# A Helical Minibinder at the Surface of a YCII-Related Domain

The target was a bacterial YCII-related domain-containing protein: MKEYLLLFRNLSGENNYILTPQDMAEDMPAWQSWIGNIAMQGKLISTQPIEYEGKIVSNQGINQCPDKTESNLLVAGYLICKADDLTEVEGWSKNCPILKYPHGSVEIRPIIPFPNN

The starting design was a minibinder of 74 residues: SKSAAEIYLDFLLNLLYLQGRRFLRQTATPGAKKEMEELIEVLKPVFEEVFTSMGIPEEKVEEKFDKMAKKLLQ

Predicted complex (target, then binder):
Amino acid sequence: MKEYLLLFRNLSGENNYILTPQDMAEDMPAWQSWIGNIAMQGKLISTQPIEYEGKIVSNQGINQCPDKTESNLLVAGYLICKADDLTEVEGWSKNCPILKYPHGSVEIRPIIPFPNN
Amino acid sequence: SKSAAEIYLDFLLNLLYLQGRRFLRQTATPGAKKEMEELIEVLKPVFEEVFTSMGIPEEKVEEKFDKMAKKLLQ
């Protein structure tokens, strides 16, 4: 079984990704159900939401992440799973709760295995 | 390492915390804080029922939830 990294992305601007308490009450069961289905198959390795505020370190210096604009599509969370192939992960990802947002997406990246993993 | 049930308990608690913190910072009023308190009261028994049914001791679910809620509403 191969391992896959899923990156949940959404728009980070002040006015585009702020949920009301009513929205949160609807959002929690959706995430629980979606992650729960992966976990019940024994295929969940790790998942966390991520702060979109951070730092970028490069040869040019240290910059803030995000730049506070509405155009910033940032990683809002990640999931690491096992799956037989990419098609299986694509099938799950079509139902990811992040996709209800107009700019929400799931990026799927196969993880390169090491012999001792 | 954590069990799968603990992994998604922690995910959901962290998600609720991050979303709630963003809401409170954007809407910094006593009314907004009251709305969050009401949501927390509604969600606590749901978390306890769901995650206890998955094998996490109820006391552990309650402890983690209350810690998140205290940090959020402080």
């Amino acid at each position: 079984m191969k391992e896959y990294l899923l990156l949940f992305r959404n728009l980070s601007g002040e006015n585009n990704y702020i949920l009301t308490p009513q929205d949160m009450a609807e959002d929690m069961p959706a995430w629980q159900s979606w992650i729960g289905n992966i976990a019940m198959q024994g295929k969940l390795i790790s998942t966390q939401p991520i702060e979109y505020e951070g730092k970028i370190v490069s040869n040019q210096g240290i910059n803030q992440c995000p730049d506070k604009t509405e155009s910033n599509l940032l990683v809002a969370g990640y999931l690491i799973c096992k799956a037989d192939d990419l098609t299986e992960v694509e099938g799950w990802s079509k139902n990811c709760p992040i996709l209800k947002y107009p700019h929400g997406s799931v990026e799927i990246r196969p993880i390169i295995p090491f012999p001792n993993n | 390492s954590k069990s799968a049930a603990e992994i998604y308990l922690d995910f959901l608690l962290n998600l609720l915390y991050l979303q709630g913190r963003r809401f409170l910072r954007q809407t910094a009023t006593p009314g907004a804080k009251k709305e969050m308190e009401e949501l927390i009261e509604v969600l606590k028994p749901v978390f306890e029922e769901v995650f206890t049914s998955m094998g996490i001791p109820e006391e552990k679910v309650e402890e983690k939830f209350d810690k998140m809620a205290k940090k959020l509403l402080q």

The site combined helical, strand and loop surfaces. The target's helical residues Pro21, Met24, Met28, Trp31 and Ile35 offered a largely nonpolar face, beside a stretch running from Leu44 to Tyr52. The binder's first helix made most of the contacts, including hydrogen bonds to target Asp27 and Gln48 and a salt bridge to target Glu51. Its second helix leaned on the helical face.

Each variant was made from the best design so far, called the current lead, and compared with it. All structures and changes in binding described here were predicted, not measured.

## Along the first helix

The first variant changed binder Gln19 to Met. The glutamine lay against target Leu19 and Met24 and formed a hydrogen bond with Asp27. In this variant, predicted recognition of the target was poorer. Methionine touched the same residues but could not donate a hydrogen bond, and a nonpolar side chain was probably a poor neighbor for the aspartate's charge. The starting design remained the current lead.

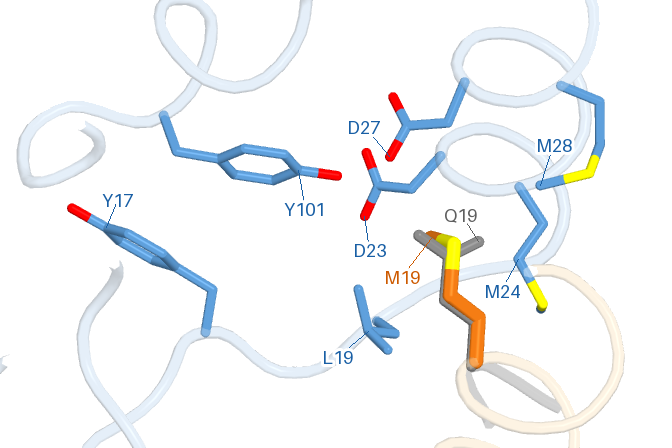
Binder Gln19 to Met, with the old side chain in gray, the new one in orange, and target residues including Leu19, Met24 and Asp27 in blue. Each close-up shows one of several predicted models, with close polar atoms joined by dashes; the description keeps to bonds found in a majority of the models.

Binder Ile7, which rested on target Leu44, was swapped to Met. The binding outlook was likely negative. Methionine reached target Ile45 as well as Leu44, but elsewhere binder Gln19 lost its hydrogen bond and binder Val50 left target Gln32. The longer, more flexible chain may have seated the binder less well.

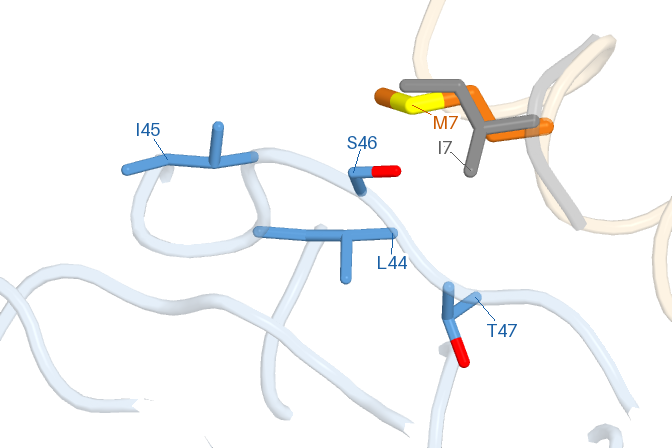
Binder Ile7 to Met, beside target Leu44, Ile45, Ser46 and Thr47.

Binder Leu12 to Met altered a residue that sat against target Trp31 and Gln32. Swapped into the current lead, it left predicted binding about the same and was not kept. Methionine preserved those contacts and added target Met28, which suggested that either nonpolar chain covered this patch adequately.

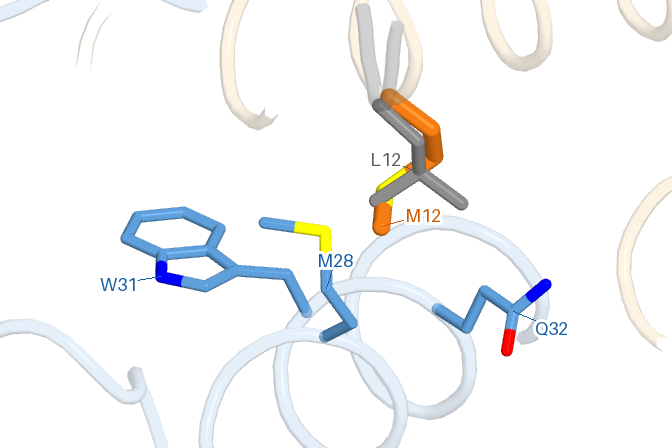
Binder Leu12 to Met, with target Met28, Trp31 and Gln32.

Binder Phe11 was swapped to Val. Its ring spanned the helical and strand parts of the site, touching target Trp31, Ile35, Thr47, Gln48 and Pro49. In the valine variant, predicted recognition was far poorer. The binder could no longer be placed reliably on the target, so no new contacts could be read. Valine, which is much smaller and less suited to a helix, probably left the ring's space unfilled.

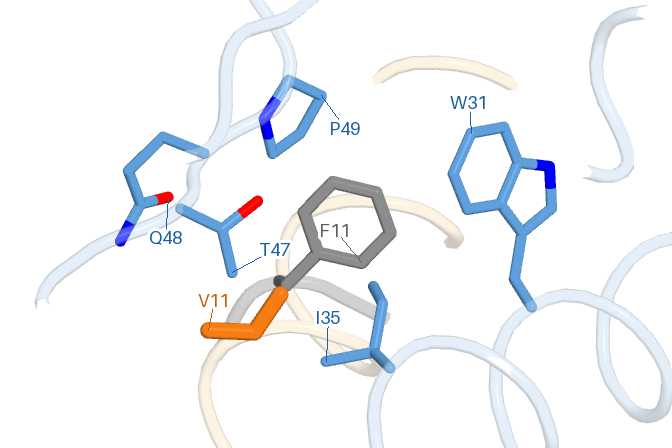
Binder Phe11 to Val, among target Trp31, Ile35, Thr47, Gln48 and Pro49.

Binder Phe11 to Tyr added a hydroxyl to the same ring, between target Trp31, Ile35 and the strand. The outlook for binding was likely negative. Tyrosine retained the ring's contacts and binder Ala4 met target Ala39, but binder Gln19 lost its hydrogen bond and binder Met36 left target Pro21. A hydroxyl is costly to remove from water, and this mostly nonpolar setting may have offered little in return.

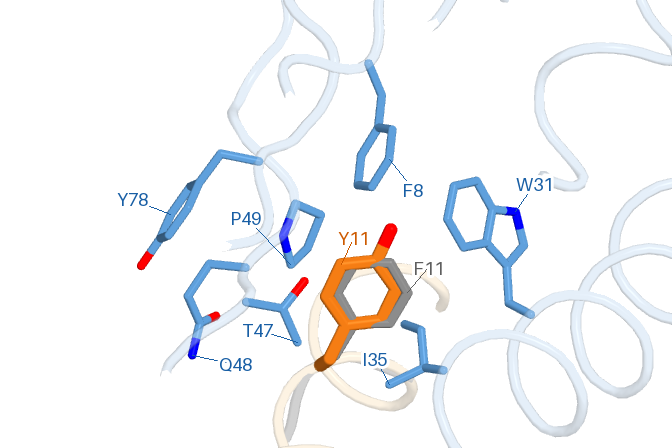
Binder Phe11 to Tyr, with target residues including Phe8, Trp31, Pro49 and Tyr78.

## Polar side chains near target Gln48 and Tyr52

Binder Arg22, which lay against target Tyr52, was changed to Met. In the current lead, this swap was predicted to impair binding. Methionine left the tyrosine and only grazed target Ile18. Arginine's flat, charged end can associate favorably with an aromatic ring, and losing that pairing was a plausible cause.

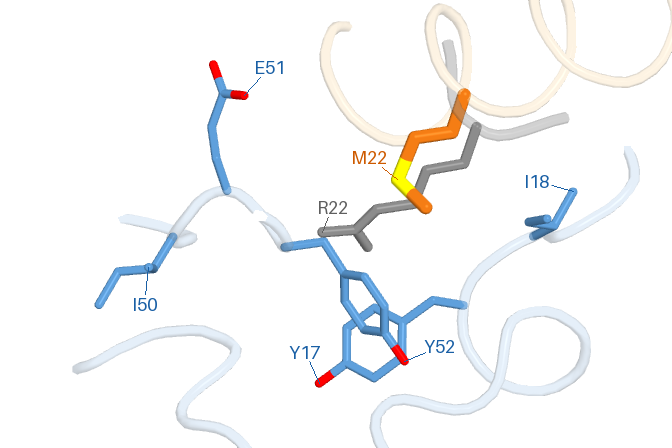
Binder Arg22 to Met, near target Ile18, Glu51 and Tyr52.

Binder Asn14 was swapped to Asp. The asparagine formed a hydrogen bond with target Gln48 and touched Pro49. In this variant, modelled recognition was poorer. Aspartate stayed against the proline, but the hydrogen bond disappeared. Since the two side chains have nearly the same shape, the likely cost lay in exchanging an amide, which can donate a hydrogen bond, for a charged group that cannot.

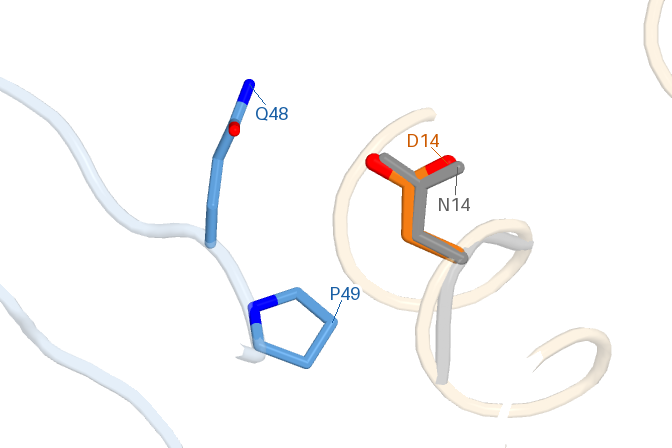
Binder Asn14 to Asp, beside target Gln48 and Pro49.

Binder Arg22 to Gln returned to the residue resting on target Tyr52. The binding outlook was likely negative. Glutamine merely brushed target Asn16, Tyr17 and Ile18. Like methionine, it gave up the tyrosine without finding a firm substitute, so polarity alone appeared insufficient in this design.

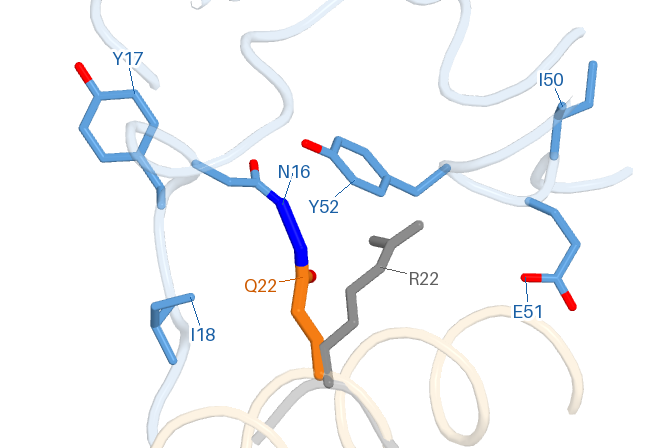
Binder Arg22 to Gln, with target residues including Asn16, Tyr17, Ile18 and Tyr52.

## The second helix

Binder Leu43, in only glancing contact with target Met28, was changed to Lys. Introduced into the current lead, the swap did not appreciably alter predicted binding and was set aside. Lysine reached target Ala25 and binder Phe47 settled on target Met28, while binder Val50 lost target Gln32. These peripheral gains and losses may have cancelled.

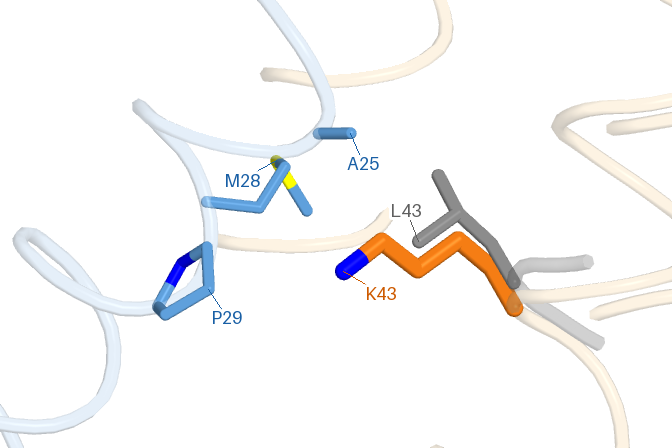
Binder Leu43 to Lys, near target Ala25, Met28 and Pro29.

Binder Glu35 to Lys reversed the charge of a residue that touched target Pro21. Predicted recognition of the target was far poorer, and no dependable bound arrangement emerged. Contact with an uncharged proline did not explain so large an effect. The reversal may have disturbed charge interactions within the binder or across the interface.

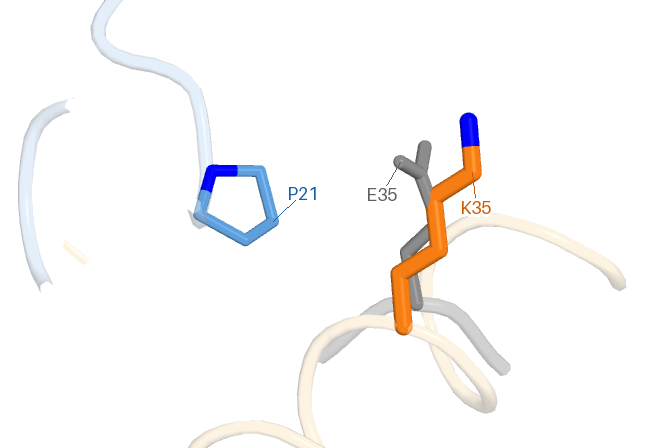
Binder Glu35 to Lys, beside target Pro21.

Binder Met54, which had no persistent contact with the target, was swapped to Gln. The binding outlook was likely positive, by a large margin, and this variant became the current lead. Glutamine made no persistent contact either, so the interface offered no direct explanation. An effect on the binder's own fold or exposed surface was possible.

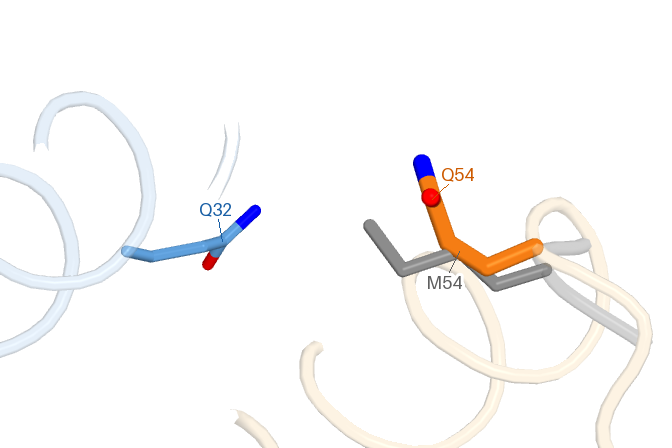
Binder Met54 to Gln, shown with target Gln32.

## The first helix near target Ile35 and Leu44

Binder Tyr8 was swapped to Leu. In the current lead, the tyrosine lay across target Ile35, Gly36, Ala39 and Leu44. The swap boosted predicted binding and was carried forward together with Gln54. Leucine covered a smaller patch, at target Gln32 and Ile35, and contacts shifted farther along the helix. Binder Arg22 left target Tyr52 for Leu19 and a hydrogen bond to the Gly13 backbone, and binder Arg25 met target Glu14. Binder Gln26 and Met36 lost their contacts with target Ile18 and Pro21, respectively. Removing the bulky ring may have let the helix engage the target's loop around Gly13 more closely.

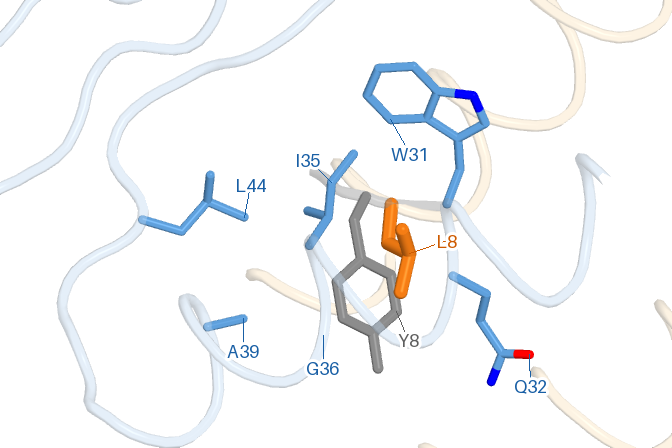
Binder Tyr8 to Leu, with target residues including Gln32, Ile35, Gly36 and Ala39.

Binder Ile7 to Leu moved the branch point of the side chain touching target Leu44. In this variant, predicted recognition was intact but no better, and isoleucine stayed. Leucine held the same contact, although binder Arg25 no longer rested against target Glu14. Either branched chain seemed to suit a position where methionine had earlier fared worse.

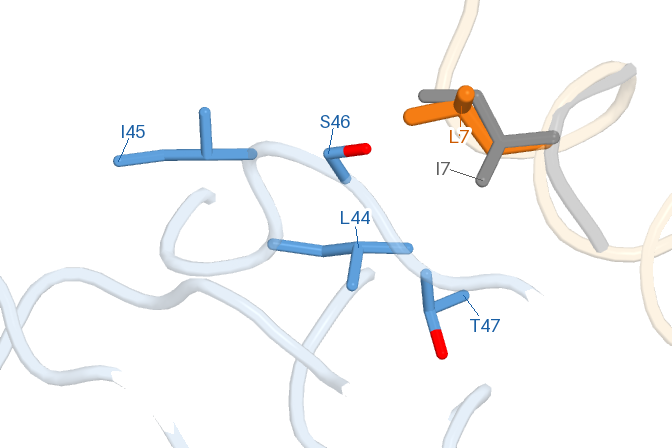
Binder Ile7 to Leu, alongside target Leu44 through Thr47.

## The target's loop and helical face

Binder Arg22 to Gln was tried again, now that the arginine bonded to the backbone of target Gly13 and touched Tyr17 and Leu19. The binding outlook was likely neutral, and the current lead stood. Glutamine lay against target Gly13 and Leu19, though binder Leu15 lost target Pro49, and binder Arg25 and Gln26 each gave up an interaction with target Glu14. The same swap had been unfavorable in the starting design. The difference was probably that glutamine now had loop residues within easy reach, a reminder that a swap's effect depends on its surroundings.

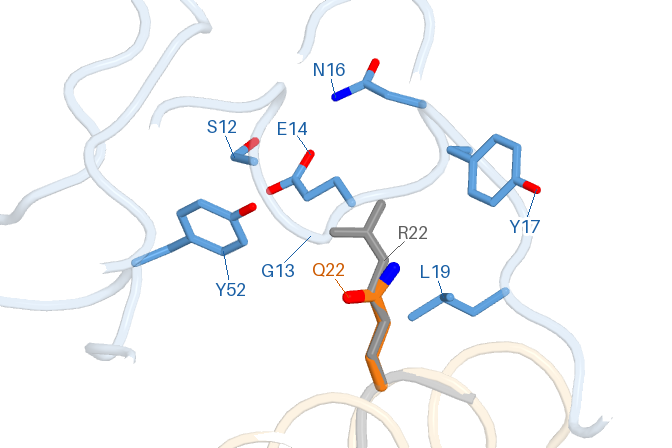
Binder Arg22 to Gln, with target residues including Gly13, Glu14, Tyr17 and Leu19.

Binder Gln19, still touching target Leu19 and Met24 and bonded to Asp27, was changed to Phe. Placed in the current lead, the swap impaired predicted binding. The ring met the same residues without the hydrogen bond. Binder Arg22 shifted from target Leu19 to Tyr52, binder Arg25 loosened from target Glu14, and binder Gln26 lost its bond to the target Leu19 backbone. As with methionine, pressing a nonpolar group against the aspartate was probably unfavorable.

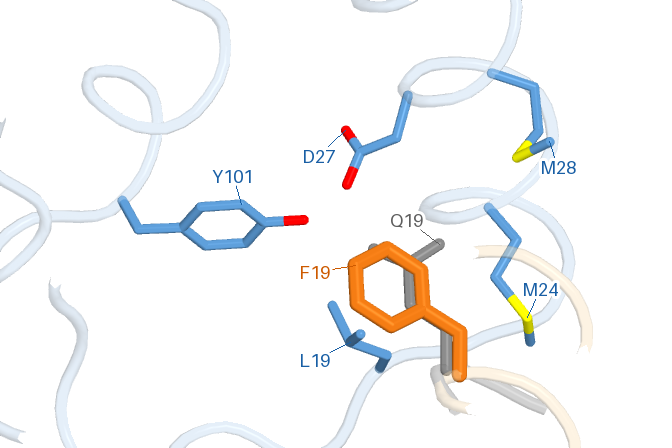
Binder Gln19 to Phe, among target Leu19, Met24, Asp27, Met28 and Tyr101.

Binder Leu15 to Ile reshaped a side chain nestled among target Met28, Trp31 and Pro49. In this variant, computed recognition was poorer. Isoleucine kept the methionine and proline but missed the tryptophan, and a new hydrogen bond from binder Arg22 to the target Tyr17 backbone did not compensate. Leucine branches farther from the main chain, which probably gave it the shape needed to reach the ring.

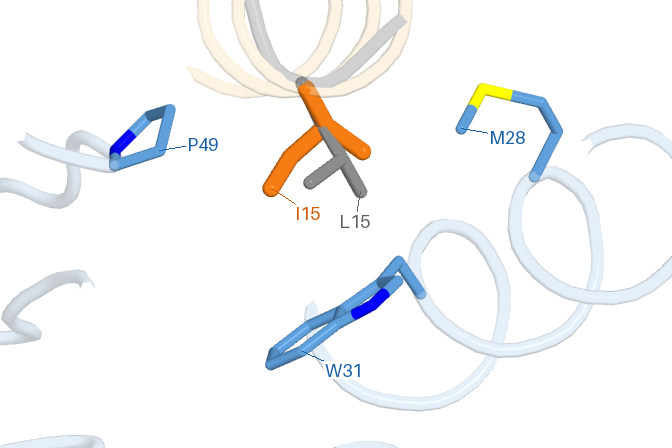
Binder Leu15 to Ile, with target Met28, Trp31 and Pro49.

Binder Leu8, in contact with target Gln32 and Ile35, was swapped to Ser. The outlook for binding was likely neutral, and leucine was retained. Serine scarcely reached target Ile35, and binder Arg22 lost contact with target Tyr17. That so small a residue did about as well suggested that the earlier gain owed more to removing tyrosine than to leucine's own contacts.

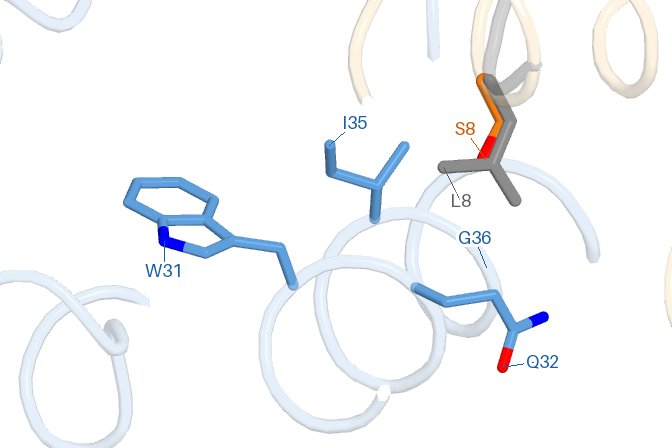
Binder Leu8 to Ser, near target Trp31, Gln32, Ile35 and Gly36.

Binder Gly20, which only skimmed target Met24, was changed to Tyr. Swapped into the current lead, it was predicted to impair binding severely. Despite its size, tyrosine also made only slight contact with that methionine. Binder Arg22 left target Gly13, Tyr17 and Leu19 for Tyr52, binder Arg25 formed a salt bridge with target Glu53, and binder Gln26 met target Ile18. The ring may have crowded the binder's own structure and so altered its fit against the loop.

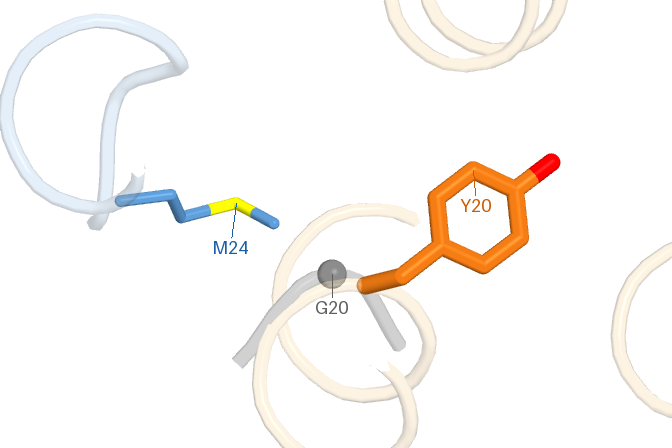
Binder Gly20 to Tyr, beside target Met24.

Binder Gln19 to Asn shortened the amide side chain that touched target Leu19 and Met24 and bonded to Asp27. Predicted recognition remained about the same, and the swap was not adopted. Asparagine kept only target Met24. Binder Arg22 again exchanged its loop contacts for target Tyr52, while binder Gln26 and Met36 regained target Ile18 and Pro21. The hydrogen bond to the aspartate thus appeared dispensable, pointing to nonpolar character or bulk as the trouble with methionine and phenylalanine. The arginine's move, tolerated here, was also unlikely to explain the Gly20 result by itself.

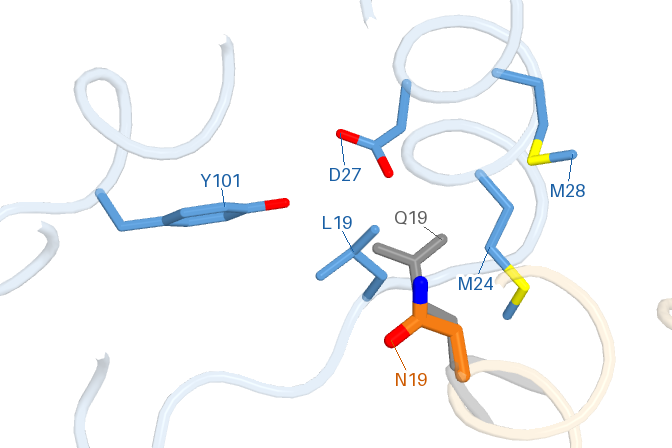
Binder Gln19 to Asn, with target residues including Leu19, Met24 and Asp27.

## The interface as a whole

The best design carried Tyr8 to Leu and Met54 to Gln. It was predicted to bind far better than the starting design, and its interface was modelled with confidence.

Its sequence was: SKSAAEILLDFLLNLLYLQGRRFLRQTATPGAKKEMEELIEVLKPVFEEVFTSQGIPEEKVEEKFDKMAKKLLQ

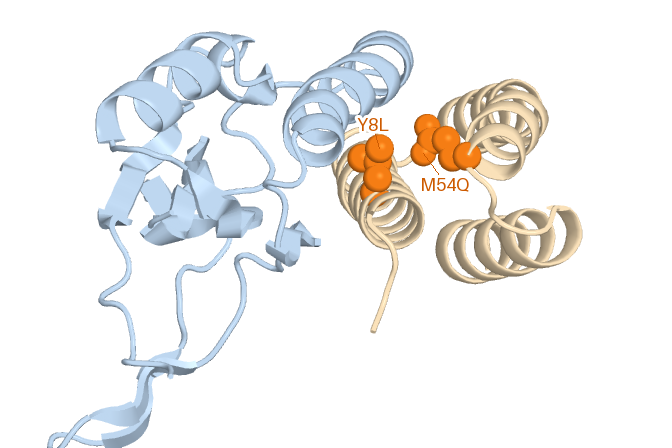
The final complex, with the target in pale blue, the binder in pale orange, and the changed binder side chains, Leu8 and Gln54, as orange spheres.

The predictions favored a nonpolar core on the binder's first helix, with Phe11 bridging target Trp31, Ile35 and the strand, and Leu15 reaching target Met28, Trp31 and Pro49. Even close relatives fared worse at these positions. There was more latitude nearby: binder position 7 accepted Ile or Leu, position 12 accepted Leu or Met, and position 8 was served by Leu or Ser in place of the bulkier Tyr.

Around that core, they favored polar binder residues: Asn14 facing target Gln48, an amide at position 19 near target Asp27, and Arg at position 22, where Gln also served once the loop around target Gly13 was engaged. Salt bridges from binder Arg21 and Arg25 to target Glu51 and Glu14, and hydrogen bonds from binder Gln26 to the loop backbone, added to the modelled interface, though those binder positions were never varied.

The binder changes to avoid were nonpolar side chains at 19, Met at 7 or 22, Asp at 14 and, above all, Val at 11, Tyr at 20 and Lys at 35. The predictions also strongly favored Gln over Met at position 54, even though neither made lasting contact with the target.